The target is a bacterial thioesterase.

Target sequence: MSETPTFAMWHKLAGKPGGKQLFSAAMCLRVPYFRTVLPSVRELRPGHCEVTAPKWWGVYNHIRTFHAIAACNLAEIAMGMLAEATVPTTHRWLPKGMTVRYVAKAETGLRAVAALPELPEFGEDGFDLDVPVTISDTNGRPVVTGTITIWVTPKKR

Starting minibinder sequence: DPPPPTLRDILDALPLLGRAARHRANYPEPDPDILRAGERGYRILARRFGEEAVDLIIAFIPSPYQ

Every structure and every effect on binding described here is a computational prediction, not a measurement.

The first candidate carries L45A+F49V+L56V. In the starting binder, Leu45 grazes target Leu22, Phe49 lies against Leu13, Lys16, Gly18, Gly19 and Leu22, and Leu56 covers Ala8, Met9 and Lys12. The combination is predicted to weaken binding greatly, and no reliable complex emerges. All three side chains shrink, so lost hydrophobic packing is a likely cause, though their shares cannot be separated.

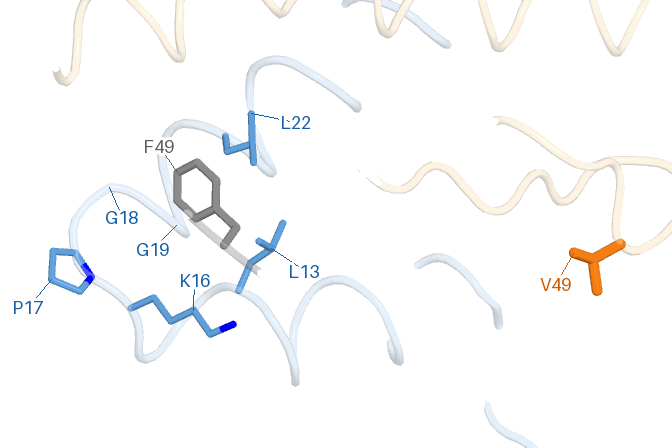
F49V is overlaid on the starting pose near target Leu13, Lys16 and Leu22, with the old side chain gray, the new one orange and target residues blue. Here and below, any dashes link polar atoms that lie close in one sampled model; some don't hold up in repeat predictions, and the text doesn't count them.

Next comes R48V+F49Y. Binder Arg48 hydrogen bonds to the backbone of target Pro17, while Phe49, beside it in helix 2, supplements its packing with a backbone hydrogen bond to target Lys16. This pair is predicted to boost binding greatly and becomes the parent sequence, the design on which further mutations are made. Tyr49 keeps most of the old contacts and takes over the bond to Pro17, while Val48 only brushes Lys16. Tyrosine plausibly suits this target loop by offering both a ring and a hydroxyl, although neither mutation is tested alone.

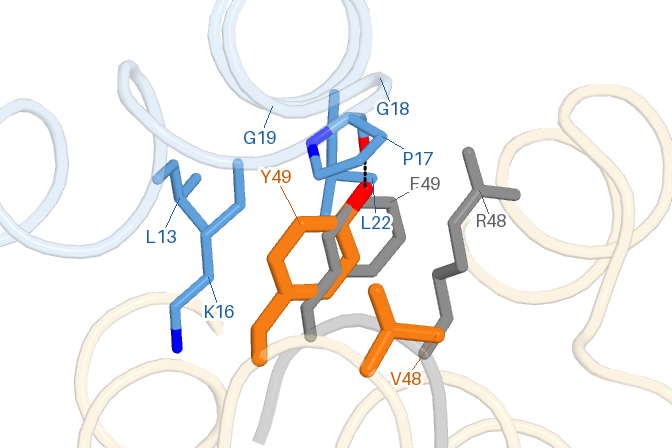
R48V+F49Y is shown with target Leu13, Lys16, Pro17 and Leu22.

L45W+Y49L+Y65W alters that tyrosine along with binder Leu45, which rests on target Leu22, and Tyr65, here lying against target Val31 and Phe34. The candidate underperforms severely in silico and cannot be placed on the target with confidence. Losing the ring at position 49 may be responsible, but either bulky tryptophan could also fit poorly.

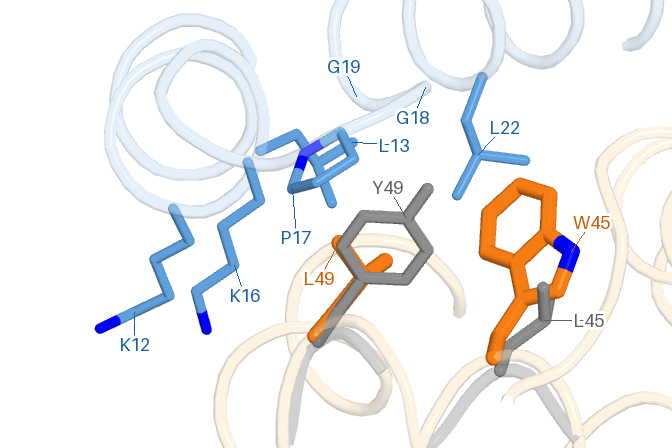
L45W+Y49L is overlaid on the parent pose near target Leu13, Pro17 and Leu22.

I58A shortens a residue in binder helix 3 that has no lasting contact with the target. It is predicted to strengthen binding by a wide margin and joins the parent sequence. Ala58 makes no lasting contact either, so the contacts do not explain the gain. A change in how the binder's own helices settle is one possibility.

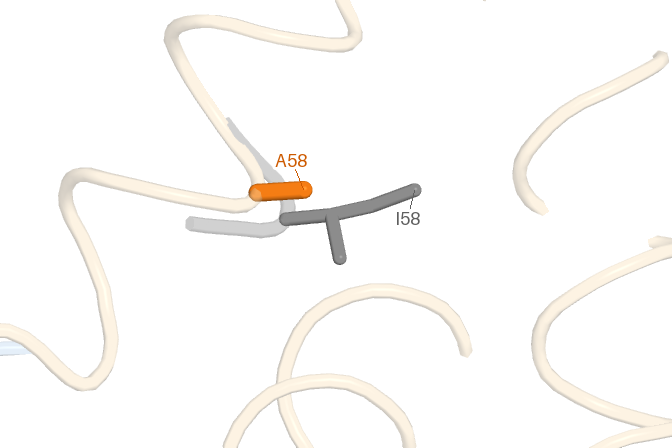
I58A is shown, with no target residue near enough to draw.

Y49A removes the binder ring that sits against target Leu13, Lys16, Gly19 and Leu22, at the position that also bonds to Pro17. Predicted binding diminishes sharply, leaving no dependable pose. Because this mutation stands alone, it is good evidence that the modelled interface relies on the side chain at position 49. A methyl group is presumably too small to cover the patch.

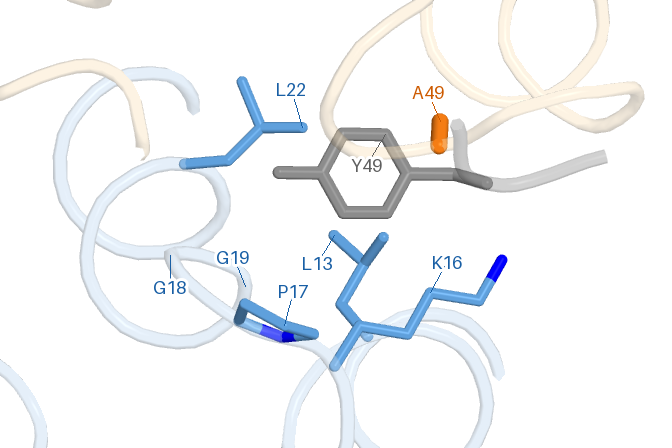
Y49A appears beside target Leu13, Lys16, Pro17 and Leu22.

In the binder's C-terminal loop, S63W replaces a serine that hydrogen bonds to target Arg30. The mutation is predicted to weaken binding. Trp63 only skims Arg30 and Pro32, and the binder also loses the Pro64 backbone bond to Arg30 and the Gln66 contact with target Trp93. The large ring seems to displace the loop while offering little packing in return.

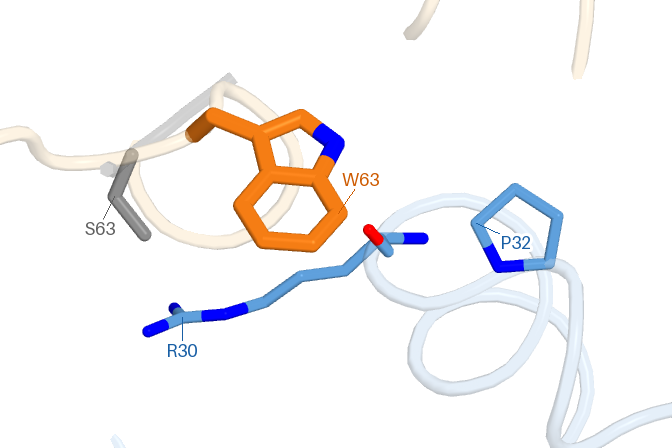
S63W is shown with target Arg30 and Pro32.

I10L+R22I+L35D spans two binder helices. Ile10 touches target Leu22, Arg22 hydrogen bonds to the backbone of target Leu29 and Arg30, and Leu35 has no persistent partner on the target. The candidate outperforms the parent sequence in silico, and all three mutations are carried forward. Leu10 only grazes target Pro17 and Leu22, Ile22 and Asp35 make no steady contact, and binder Phe60 loses a backbone bond to Arg30. These contacts do not account for the improvement, but they suggest that the bonds from Arg22 are dispensable.

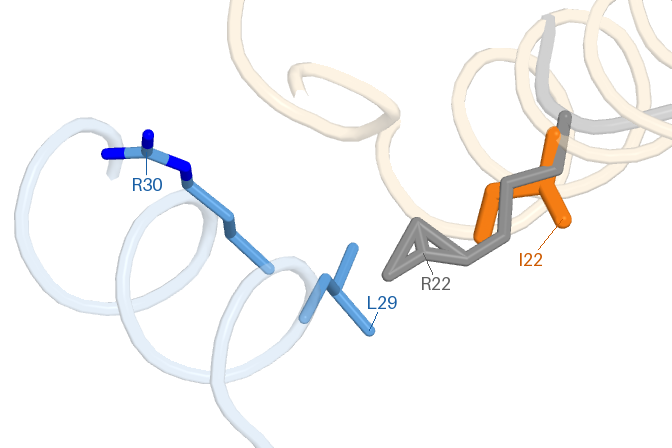
R22I is shown with target Leu29 and Arg30.

The next candidate is L10F+A53V+Y65Q. Binder Leu10 lightly touches target Pro17 and Leu22, Ala53 meets Lys12, and Tyr65 now rests on Glu84 and Trp93. Together the mutations are predicted to diminish binding. Phe10 finds no stable contact, Val53 reaches Leu13 as well as Lys12, and Gln65 gives up the tyrosine's packing for a backbone bond to target Arg30. Binder Leu11 also loses target Leu22. The lost packing may outweigh what valine adds.

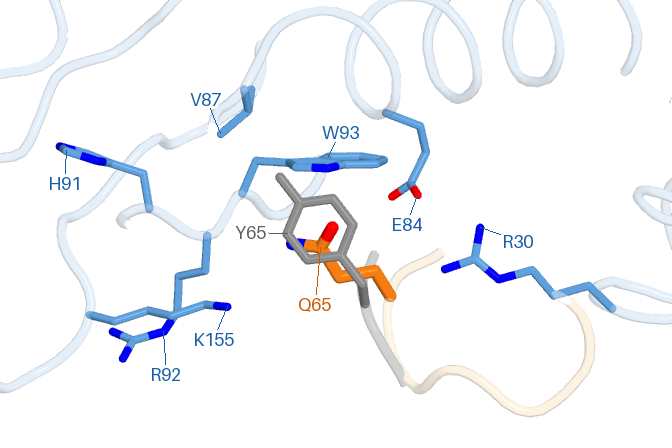
Y65Q appears among target residues including Arg30, Glu84 and Trp93.

L14M+L56W+I57L changes three hydrophobic binder residues. Leu14 lies across target Leu22, Ala25, Ala26 and Leu29, Leu56 covers Ala8, Met9 and Lys12, and Ile57 meets Met9 and Leu13. Binding is predicted to weaken drastically, with no trustworthy arrangement of the two chains. Since the replacements are all hydrophobic too, size and shape probably matter against these target helices.

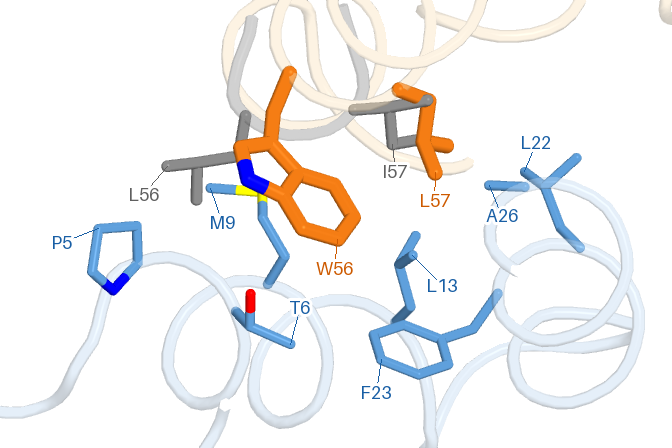
L56W+I57L is shown near target Met9, Leu13 and Leu22.

F60L exchanges the binder ring lying among target Thr6, Met9, Ala26, Met27 and Arg30 for a branched side chain. Predicted binding is essentially unchanged, and the parent sequence keeps Phe60. Leu60 packs against target Pro5, Thr6, Met9 and Arg30, and its backbone bonds to Arg30, while binder Tyr65 gains Val31, Phe34 and Gly80. An aromatic ring therefore appears optional at position 60.

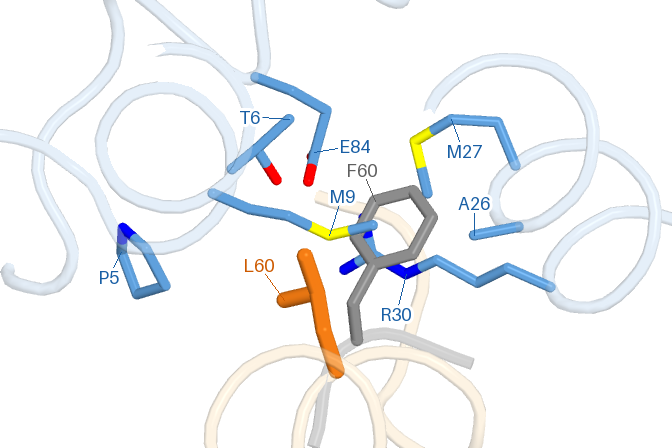
F60L is shown with target Pro5, Thr6, Met9, Ala26 and Arg30.

Y65F removes the hydroxyl from the binder tyrosine that leans on target Glu84 and Trp93. The candidate performs about like the parent sequence in silico and is not adopted. Phe65 retains Trp93 and meets target Arg30 and Val31 in place of Glu84, which suggests that the hydroxyl contributes little overall.

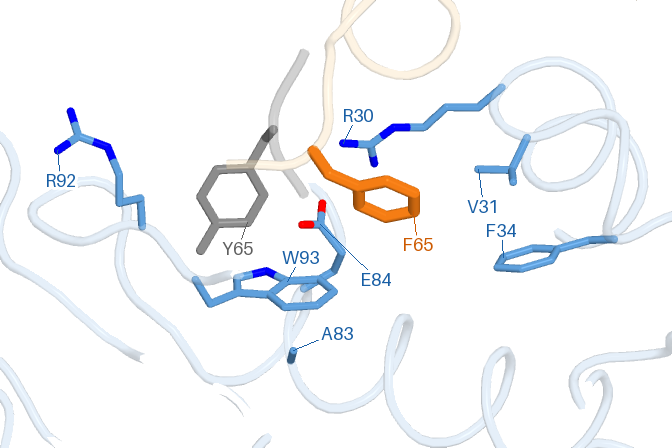
Y65F appears with target Arg30, Val31, Glu84 and Trp93.

At the binder's tip, Q66M replaces a glutamine in glancing contact with target Arg30, Glu84 and Trp93. Predicted binding holds level, so Gln66 stays. Met66 settles against target Arg30, Val31, Met81 and Glu84, yet the extra packing brings no clear benefit, perhaps because a mobile chain end makes a poor anchor.

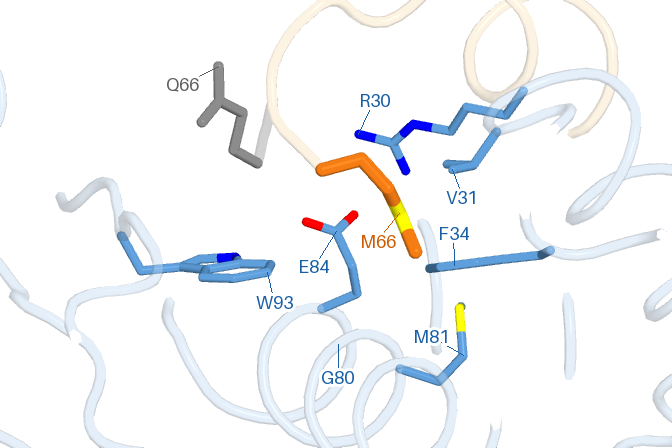
Q66M is shown with target Arg30, Val31, Met81 and Glu84.

L14R+V48A+F60I involves all three binder helices. Leu14 covers the nonpolar target surface from Leu22 to Leu29, Val48 brushes Lys16 and Pro17, and Phe60 sits by Met9 and Met27. The set is predicted to diminish binding greatly, and no convincing complex forms. Burying a charged arginine at position 14 is a likely cost, though the other mutations may contribute.

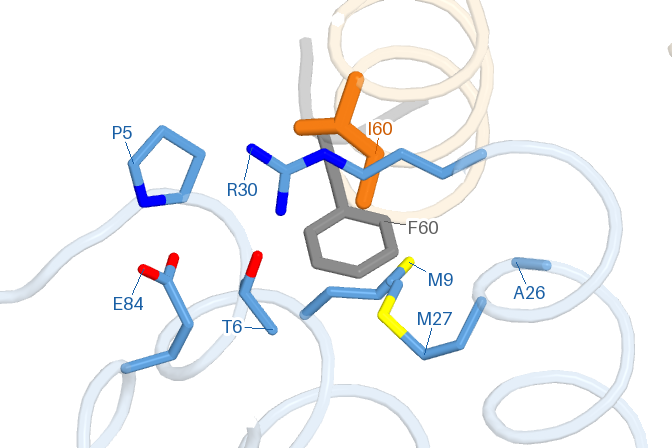
F60I is shown near target Thr6, Met9, Met27 and Arg30.

L7E+V48H changes two binder residues at the rim, where Leu7 skims target Gly18 and Gln21, and Val48 skims Lys16 and Pro17. This candidate underperforms in silico. Glu7 keeps only a light touch on Gln21, while His48 hydrogen bonds to the Pro17 backbone, as Arg48 once did. The cause is unclear from the contacts, but an added hydrogen bond evidently does not guarantee a gain.

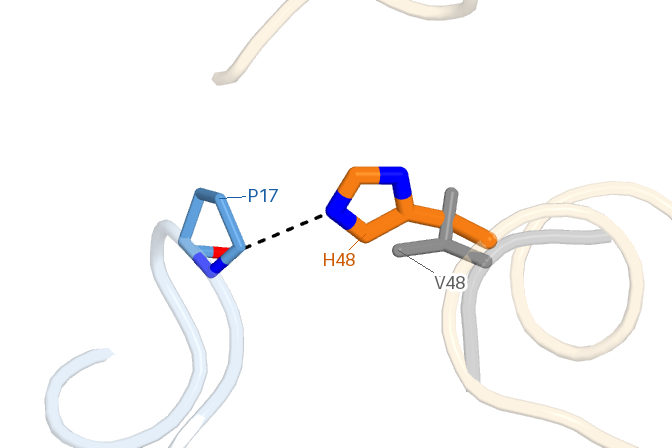
V48H appears beside target Pro17.

In L45M+V48Y+F60Q, the binder residues replaced are Leu45 on target Leu22, Val48 near Lys16 and Pro17, and Phe60 against Met9, Ala26 and Met27. Modelled binding weakens steeply, and the binder has no well-defined placement. A polar amide at position 60 probably suits the methionine-lined site poorly, although this candidate does not isolate it.

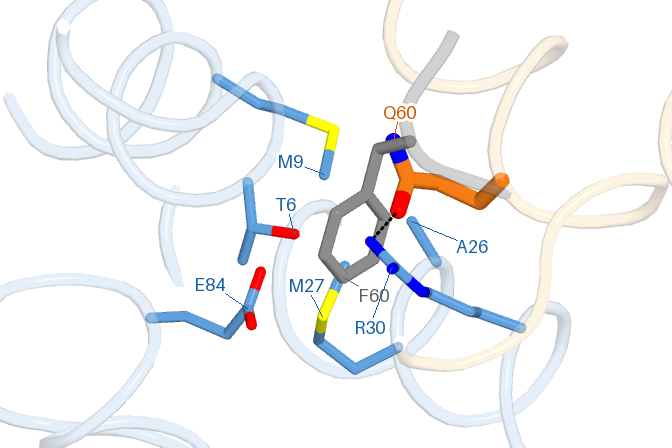
F60Q is shown with target Met9, Ala26, Met27 and Arg30.

Y49H puts a smaller, more polar ring in place of the binder tyrosine that spans target Leu13, Lys16, Gly19 and Leu22 and bonds to Pro17. It is predicted to diminish binding. His49 still packs against Leu13 and Lys16 but loses the other contacts, including the hydrogen bonds. Partial coverage of the patch may explain why histidine costs less than alanine.

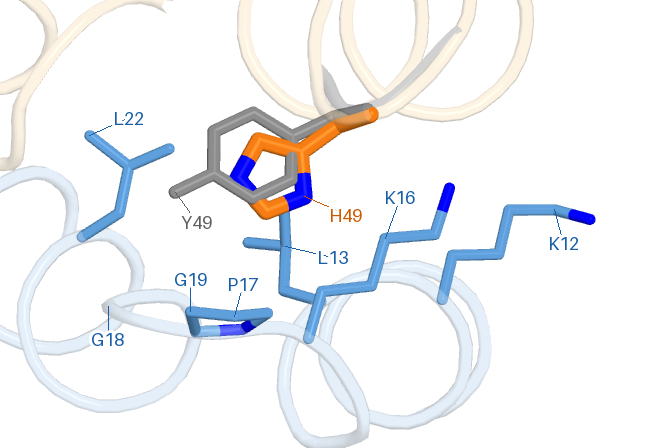
Y49H appears with target Leu13, Lys16, Pro17, Gly19 and Leu22.

Y49W+E52Q+F60E alters the same tyrosine, the binder's Glu52, which forms a salt bridge with target Lys12, and Phe60 beside the target methionines. The candidate underperforms heavily in silico, yielding no credible pose. An oversized ring, a lost charge pair and a carboxylate in a largely nonpolar site are all plausible causes.

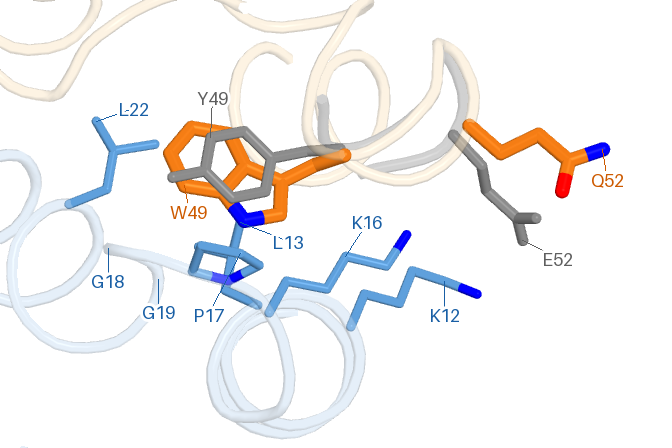
Y49W+E52Q is overlaid on the parent pose near target Lys12, Leu13, Lys16 and Pro17.

A53F+Q66I replaces binder Ala53, which sits against target Lys12, and Gln66, which lightly touches Arg30, Glu84 and Trp93. The pair is predicted to weaken binding severely, and the binder's position becomes uncertain. Since position 66 accepts methionine, crowding by Phe53 is the more likely explanation, though an effect of isoleucine cannot be excluded.

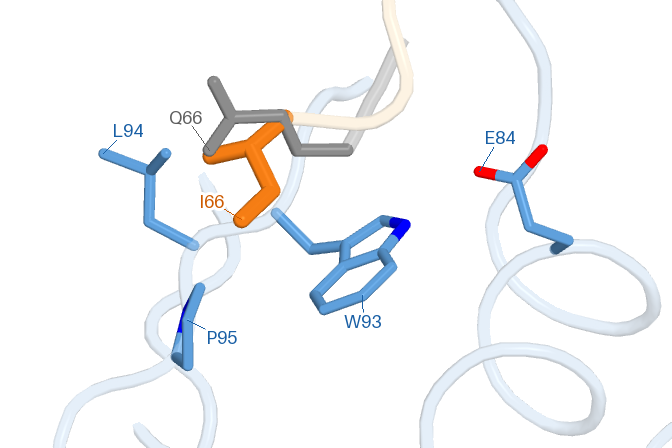
Q66I is shown with target Glu84, Trp93, Leu94 and Pro95.

The best design overall carries I10L+R22I+L35D+R48V+F49Y+I58A, and it far outperforms the starting binder in silico, with a confidently modelled interface.

Its sequence is: DPPPPTLRDLLDALPLLGRAAIHRANYPEPDPDIDRAGERGYRILARVYGEEAVDLIAAFIPSPYQ

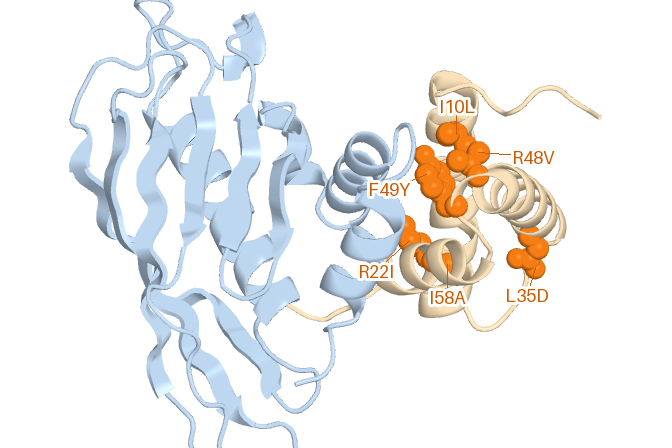
The whole final complex shows the target in pale blue and the binder in pale orange, with side chains that differ from the start as orange spheres.

For this target, the predictions favor a closely fitted hydrophobic face with a few polar contacts at its edge. Binder position 49 has the clearest preference: tyrosine packs against target Leu13, Lys16, Gly19 and Leu22 and bonds to the Pro17 backbone, whereas histidine does worse and alanine far worse. Binder Leu11, Leu14, Leu45 and Ile61 supply aliphatic side chains for the target surface from Leu22 to Leu29. Along the target helix bearing Met9, Lys12 and Leu13, the favored binder has aliphatic Leu56 and Ile57, a small Ala53, and an acidic Glu52 paired with Lys12. Support for these two groups comes only from contacts and combined mutations.

Binder position 60 accepts phenylalanine or leucine against target Met9 and Arg30, and position 65 accepts tyrosine or phenylalanine against target Trp93. Serine is preferred to tryptophan at binder position 63, and alanine is strongly preferred to isoleucine at 58, despite making no steady target contact. Above all, the predictions argue against stripping the ring from position 49. More tentatively, they discourage charge at 14, polar or charged side chains at 60, and bulky aromatics at 45, 53 and 56.